Side chains at the interface of a minibinder and a bacterial ATPase F subunit

The starting design is a helical minibinder of 71 residues, set against the F subunit of a bacterial vacuolar H+-transporting two-sector ATPase. All structures and binding outcomes here are computed, not measured.

Target sequence: MKFFAIGDETMVAGFNLVGVDGIVVEGADDALEALDKALNSKDVGIVIVSERIASQIQERIEEYTFTHTFPLIIEVPDRTGPVEGRTSIRDLVRSAVGFNV

Starting design: SPQVREAERIIELLRELIENSGGMSPEDEQRAIKQGVREFLEALGGAWYAGDPRAIEEFAVLFDRLQELLN

In silico complex, binder last:
Amino acid sequence: MKFFAIGDETMVAGFNLVGVDGIVVEGADDALEALDKALNSKDVGIVIVSERIASQIQERIEEYTFTHTFPLIIEVPDRTGPVEGRTSIRDLVRSAVGFNV
Amino acid sequence: SPQVREAERIIELLRELIENSGGMSPEDEQRAIKQGVREFLEALGGAWYAGDPRAIEEFAVLFDRLQELLN
Repeated sequence: MKFFAIGDETMVAGFNLVGVDGIVVEGADDALEALDKALNSKDVGIVIVSERIASQIQERIEEYTFTHTFPLIIEVPDRTGPVEGRTSIRDLVRSAVGFNV
Repeated sequence: SPQVREAERIIELLRELIENSGGMSPEDEQRAIKQGVREFLEALGGAWYAGDPRAIEEFAVLFDRLQELLN
């Protein structure tokens, strides 16, 4: 399974440096095409979408997520840090594991 | 690099989650995997801001390990 990136030129170029393929998009129409291509690929298990692009196609993402488990669609901030209020992976793992001992 | 060490910790947390996921609903497991991958990607973004090319090469290796883990 592979990652696939959908975002602006800077985001896609950065992911290419770490071996992640992607498509540069500018607005909703090309983002929907890129998303559809990624979702129909046998190799892609995680699709990374910038928050700016995701906000323009959010209804399609929500519809897909309700009907499919894979690939996972993950929205990431462009250049800003984490959003407060989310449970960290450390806390999620502690909930799953820390009560077993 | 602190960003690379954070990314390695995240991969280990995800491994632990997957190995211990037998009691989780599929929805809870999916949410935890998404959060772990998001935190990994945020650490990668920190390395880009720091401008450390050796960290970026190490992230390529860590990306491969993450892809294997989630397979």

Binder helix 2 lies across the target's strands, with V37 and L41 among the target's F3, F15, I46, I48, I74 and V76. Helix 3 adds F63 beside them and continues toward target M1. Helix 1 leans on the target's C-terminal stretch, from I89 to V97. Each mutant is made from the best design so far, called the incumbent, and compared with it. Mutations always refer to the binder.

Q: Binder L44, in helix 2, rests against target F15. If the starting design acquires L44H, which way does predicted binding move?

A: Probably nowhere, so the incumbent stays. The histidine finds no steady partner, while binder E42, Y49 and F59 pick up contacts and V37 and R38 each lose one. These changes may roughly cancel.

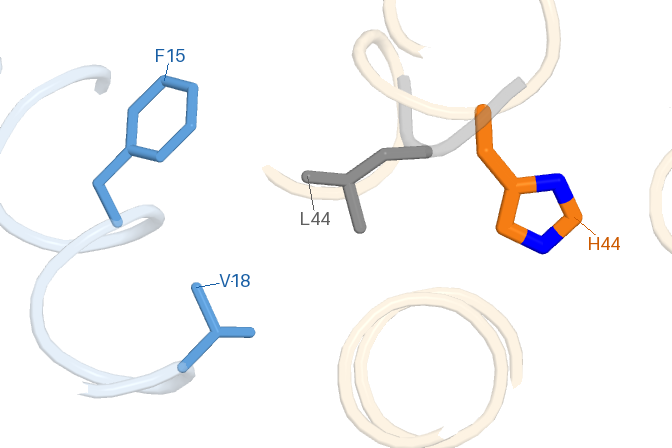
L44H beside target F15 and V18, with the old side chain gray, the new one orange and target residues blue. In every panel, a dashed line is a polar contact in that particular model; some don't hold up in repeat predictions, and the text doesn't count them.

Q: Binder F63, in helix 3, touches target F3, F15, V18 and V20. It is a basic question, but what does F63L do to affinity?

A: It leaves predicted affinity about where it is, and F63 stays. The smaller leucine reaches only target F3, and binder E42 gains target P77. The ring's wider reach seems dispensable here when another hydrophobic side chain replaces it.

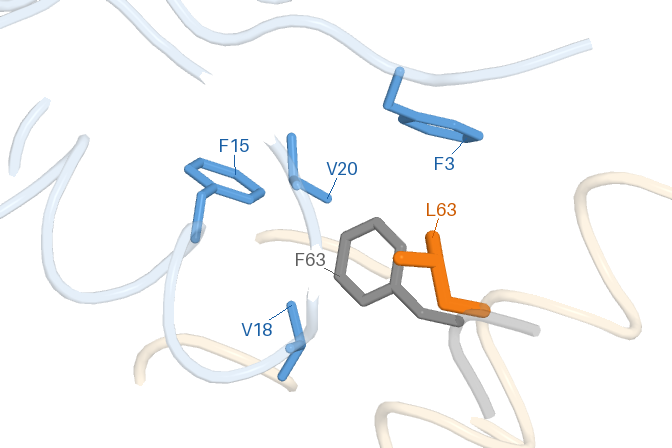
F63L with target F3, F15, V18 and V20.

Q: Binder G45 and G46, in helix 2, make no lasting contact with the target. Would G45Q with G46R count as affinity maturation?

A: Yes, predicted affinity improves, and this mutant becomes the incumbent. Q45 lies against target V76 and hydrogen-bonds to the backbone of target P77, while R46 has no steady partner. Binder Y49 also bonds to the backbone of target D78. Polar groups plausibly suit this loop, and replacing glycines may steady the helix, but neither mutation can be credited alone.

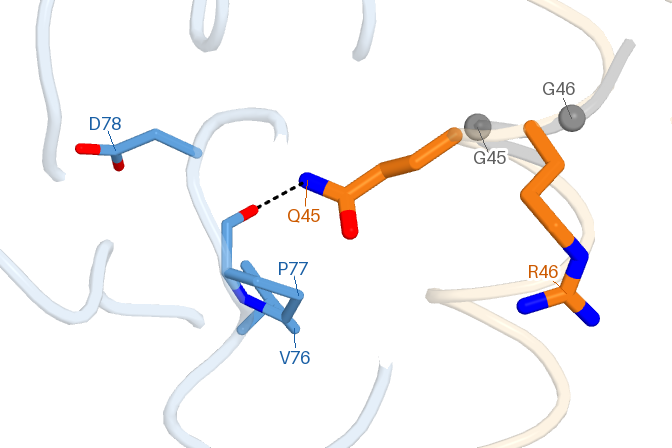
G45Q and G46R with target V76, P77 and D78.

Q: Binder R31, in helix 2, only grazes target L92. Is binding worse or better with R31Y?

A: Neither, by prediction, and the mutation is dropped. The tyrosine settles against target L92, and binder Y49 reaches target T80. A ring suits a leucine neighbor, but this contact apparently adds little.

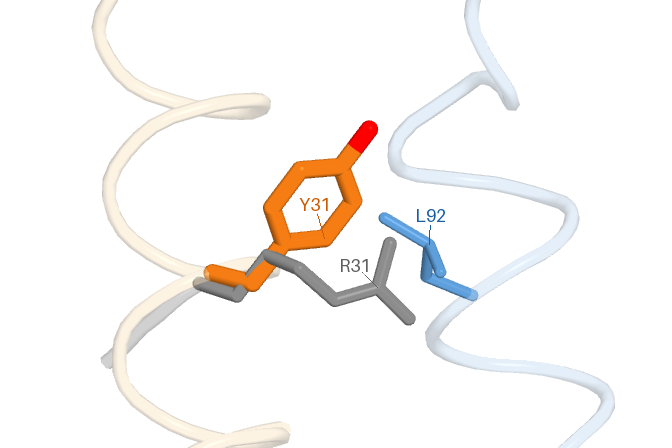
R31Y beside target L92.

Q: Binder N20, in helix 1, touches target V97, and binder R31 still grazes target L92. How does predicted affinity change with N20R and R31Y together?

A: It holds steady, and the incumbent stands. R20 keeps target V97 and Y31 meets target L92. Binder K34 trades its backbone bond to target I73 for contact with L72, and binder Q45 leaves target V76. The interface seems to be reshuffled without net benefit.

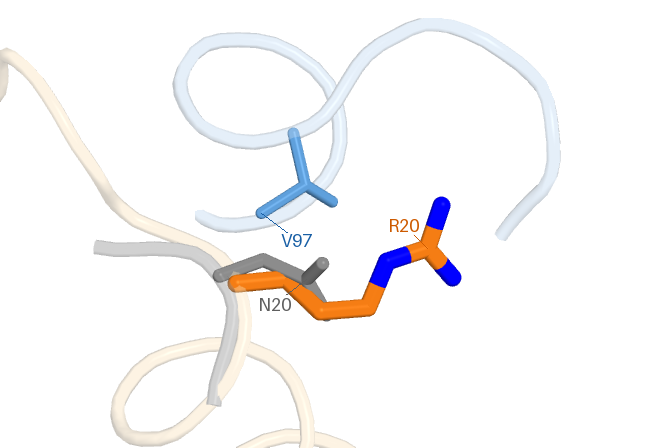
N20R beside target V97.

Q: N20L puts a hydrophobic side chain at that same helix 1 contact with target V97. Which word fits its binding, stronger or weaker?

A: Neither. Computed binding is about equal, so N20 stays. Leucine also touches target V97, while binder K34 loses its bond to target I73. Asparagine, arginine and leucine all fare alike, suggesting that this position matters little.

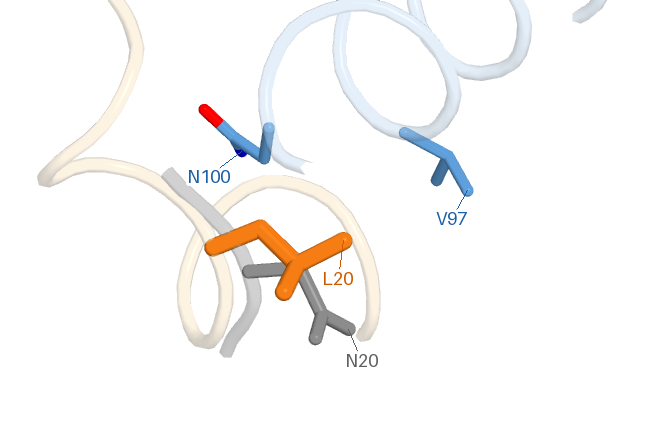
N20L with target V97 and N100.

Q: Binder L41, in helix 2, nestles among target F15, I48 and V76. Suppose the incumbent acquires L41R: where is binding expected to go?

A: Downward, most likely, and L41 is retained. The arginine touches target I74 instead, and the binder shifts position. Binder Q30 and K34 lose their backbone bonds to target T69 and I73, although K34 finds another at target F66. A hydrophobic patch probably cannot accommodate the charge, which is costly to bury without a partner.

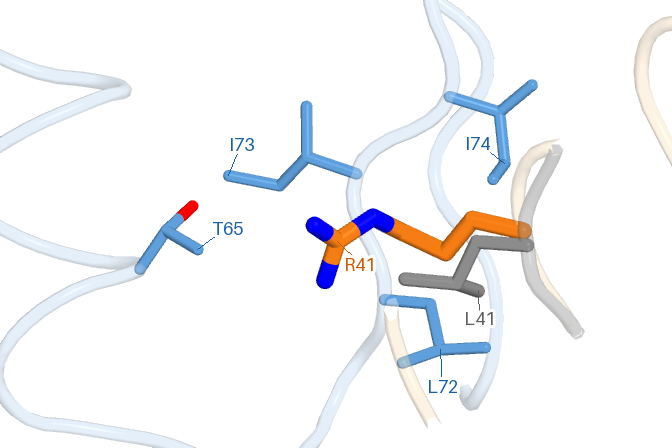
L41R with target T65, L72, I73 and I74, the old binder overlaid on the new pose.

Q: Binder Q67, in helix 3, lies against target F3. Put simply, what does Q67A do to affinity?

A: It raises predicted affinity, and A67 joins the incumbent. Alanine only brushes target M1 and F3. Binder Y49 gains target T80, while binder V37 and Q45 lose target F3 and V76, respectively. These contacts do not explain the gain. Alanine may favor the helix, or remove a polar group from a hydrophobic edge.

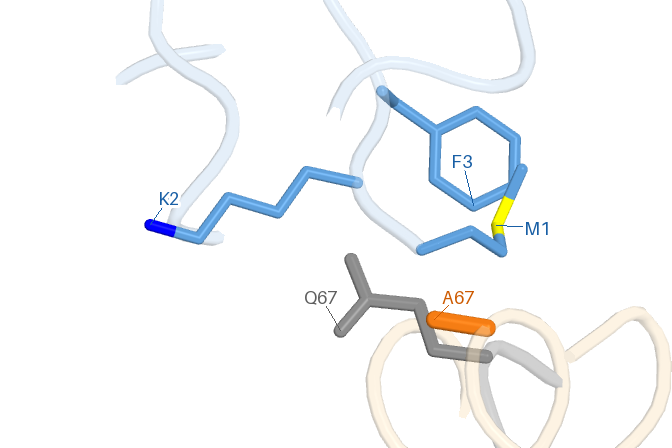
Q67A with target M1, K2 and F3.

Q: Binder Y49, in helix 2, bonds to the backbone of target D78 and touches target T80. Is Y49A an affinity-maturing change?

A: No, modelled affinity stays flat, and Y49 remains. Alanine loses the hydrogen bond and scarcely reaches target T80. In this incumbent, the tyrosine's loop contacts appear to be worth little.

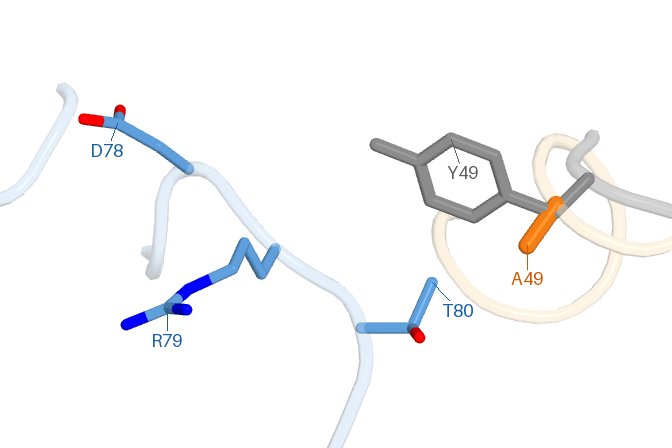
Y49A with target D78, R79 and T80.

Q: Binder I10, in helix 1, skims target I89, and the binder's terminal N71 skims target M1. Is binding worse or better with I10W and N71F?

A: Worse, as predicted here, and neither is kept. W10 has no steady partner, while F71 spreads over target M1, K2, G45 and I46. Binder R38 gains a salt bridge to target E51, but binder L13, N20 and M24 lose contacts with the target's C-terminal stretch. Either bulky ring could disturb the fit, and their effects cannot be separated.

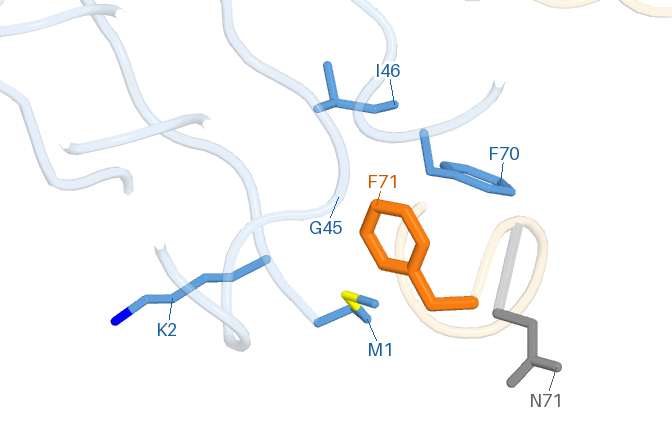
N71F with target M1, K2, G45, I46 and F70, the old binder overlaid on the new pose.

Q: Binder L44 now touches target F15 and V18. If this incumbent, carrying Q45, R46 and A67, acquires L44H, which way does predicted binding move?

A: Upward, most likely, and by a large margin, making this the new incumbent. H44 keeps both contacts, adds target G14 and hydrogen-bonds to its backbone. Binder Q45 meets target F15, and binder W48 gains target L17 and a backbone bond to T10. Histidine offers a flat ring with polar nitrogens, which seems to suit this target helix. Since the same mutation is neutral in the starting design, its benefit probably depends on one or more of the intervening mutations.

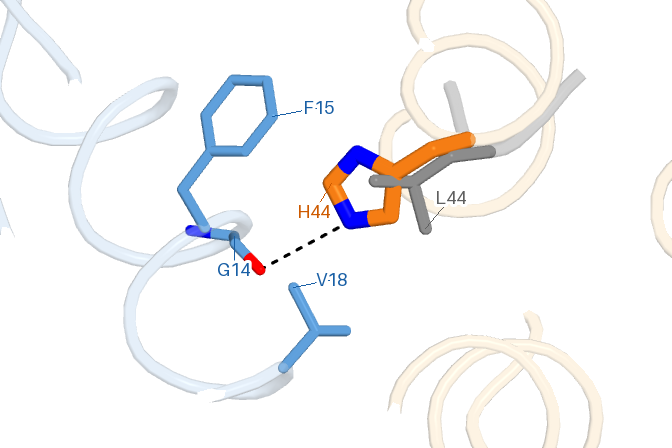
L44H with target G14, F15 and V18.

Q: Alongside H44 and its bond to target G14, binder W48 in helix 2 covers target A13, G14 and L17 and bonds to T10. Is the mutant with H44F and W48V stronger or weaker?

A: Neither. Predicted binding is about equal, and the incumbent holds. F44 covers target G14, F15 and V18, V48 touches only G14, and both hydrogen bonds disappear. A ring at position 44 may matter more than these bonds, though the mutations could also offset each other.

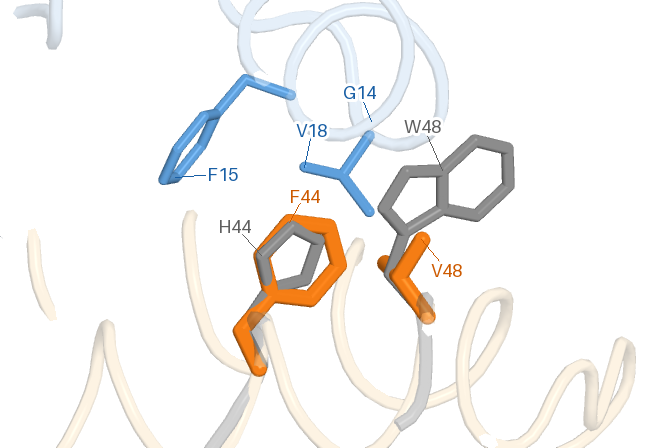
H44F and W48V with target G14, F15 and V18, the old binder overlaid on the new pose.

Q: Binder F59, in helix 3, makes only glancing contact with target V18. Were the incumbent to acquire F59L, where would computed binding go?

A: Probably nowhere, and F59 stays. Leucine is just as marginal against target V18, while binder W48 adds packing with target T10. The position appears too peripheral to distinguish these hydrophobic side chains.

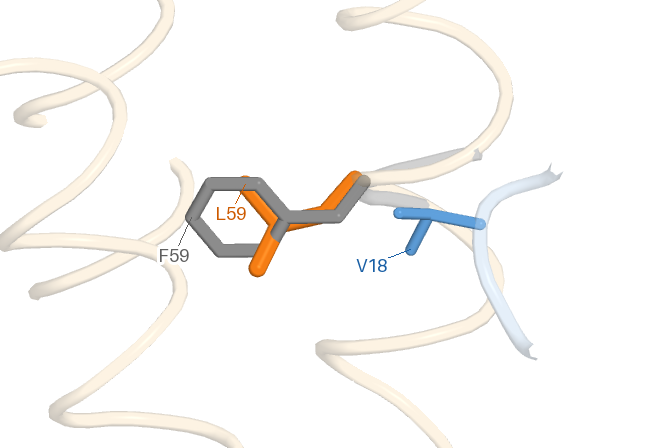
F59L beside target V18, the old binder overlaid on the new pose.

Q: Binder Y49 now rests against target T10, D78 and R79. In plain terms, what does Y49Q do to affinity?

A: It reduces predicted affinity sharply, so Y49 is retained. Glutamine only brushes target T10, P77, D78 and R79, and binder Q45 loses target F15. The tyrosine may now bridge the target's helix and loop. Y49A is neutral before H44 arrives, so either the ring's importance depends on that background or glutamine carries a penalty of its own.

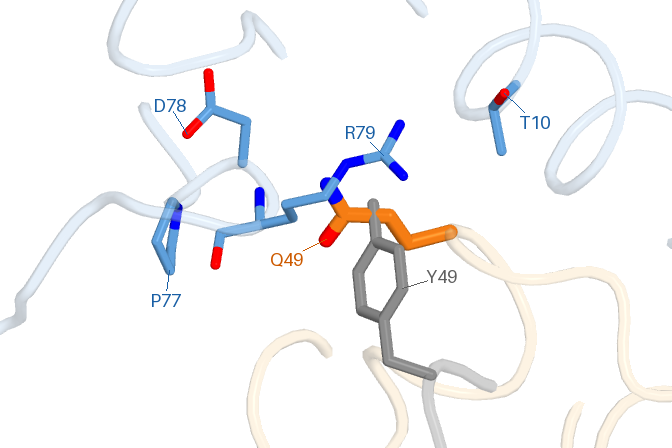
Y49Q with target T10, P77, D78 and R79, the old binder overlaid on the new pose.

Q: Binder L66, in helix 3, sits against target F3. Would L66K be considered affinity-maturing?

A: No, it erodes predicted affinity severely, and L66 stays. Lysine still touches target F3, and binder L14 gains target I89, so the contacts alone do not explain the fall. A charge beside the hydrophobic patch may be costly, or it may unsettle the binder's own packing.

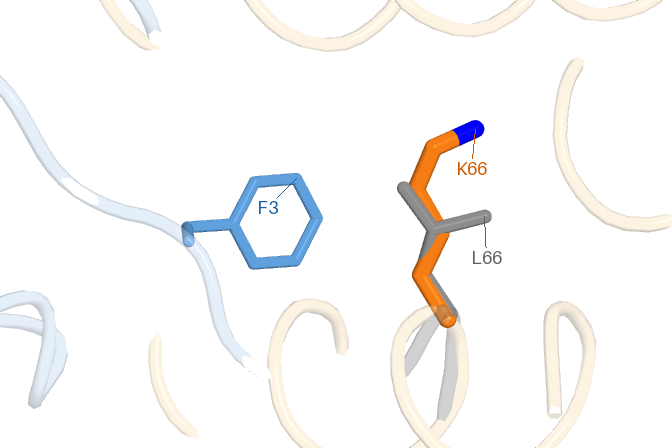
L66K beside target F3, the old binder overlaid on the new pose.

Q: In binder helix 3, A67 brushes target M1 and F3, and L70 touches target M1. Is binding worse or better with A67V and L70F?

A: It is predicted to be worse, and the incumbent stands. V67 now meets target F3, and F70 reaches target M1 and I46. Binder R9 also comes close to the like-charged target R90. Crowding, repulsion or valine's poorer fit to a helix could contribute, and neither mutation can be singled out.

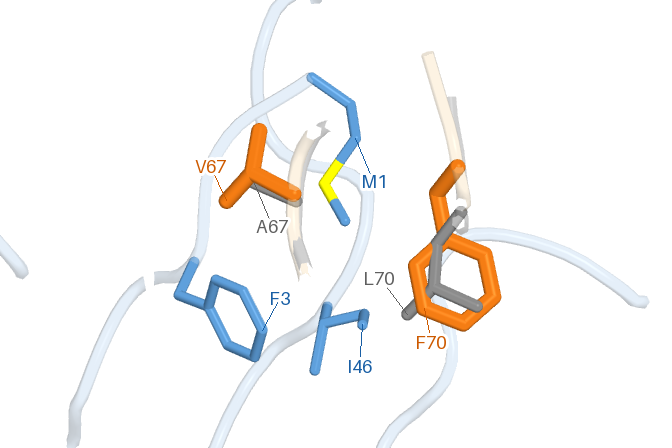
A67V and L70F with target M1, F3 and I46, the old binder overlaid on the new pose.

The best design of the series carries L44H, G45Q, G46R and Q67A. Its predicted binding is far better than the starting design's, and its interface is modelled with confidence.

Final design: SPQVREAERIIELLRELIENSGGMSPEDEQRAIKQGVREFLEAHQRAWYAGDPRAIEEFAVLFDRLAELLN

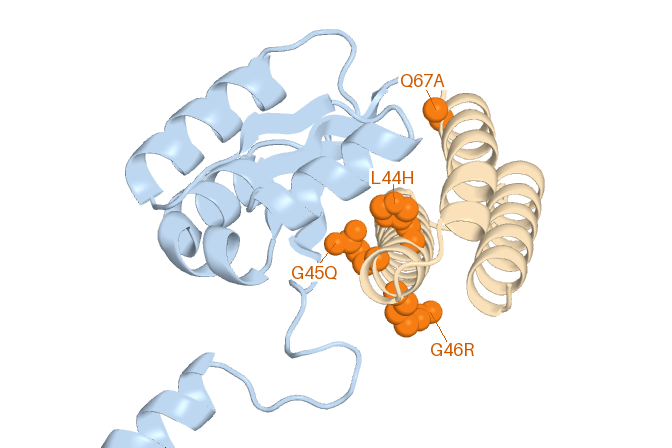
The final complex, with the target pale blue, the binder pale orange and side chains that differ from the start as orange spheres.

The predictions favor a binder whose helices 2 and 3 cover the target's hydrophobic face around F3, F15, V18 and I74. Binder V37, L41, F63 and L66 supply that cover, with leucine also tolerated at 63, while Q30, K34 and N71 bond to target backbone. Helix 1 makes no steady contact in the final complex, and the substitutions at binder positions 20, 31 and 59 change little.

Against the target's helix, the predictions favor histidine at binder position 44, in the company of Q45, R46 and a small A67. Phenylalanine at 44 paired with valine at 48 does about as well. With H44 present, they favor keeping tyrosine at 49, against target T10, D78 and R79. They disfavor positive charge at binder positions 41 and 66, glutamine at 49, and the bulkier pairs I10W with N71F and A67V with L70F, even though those pairs add contacts.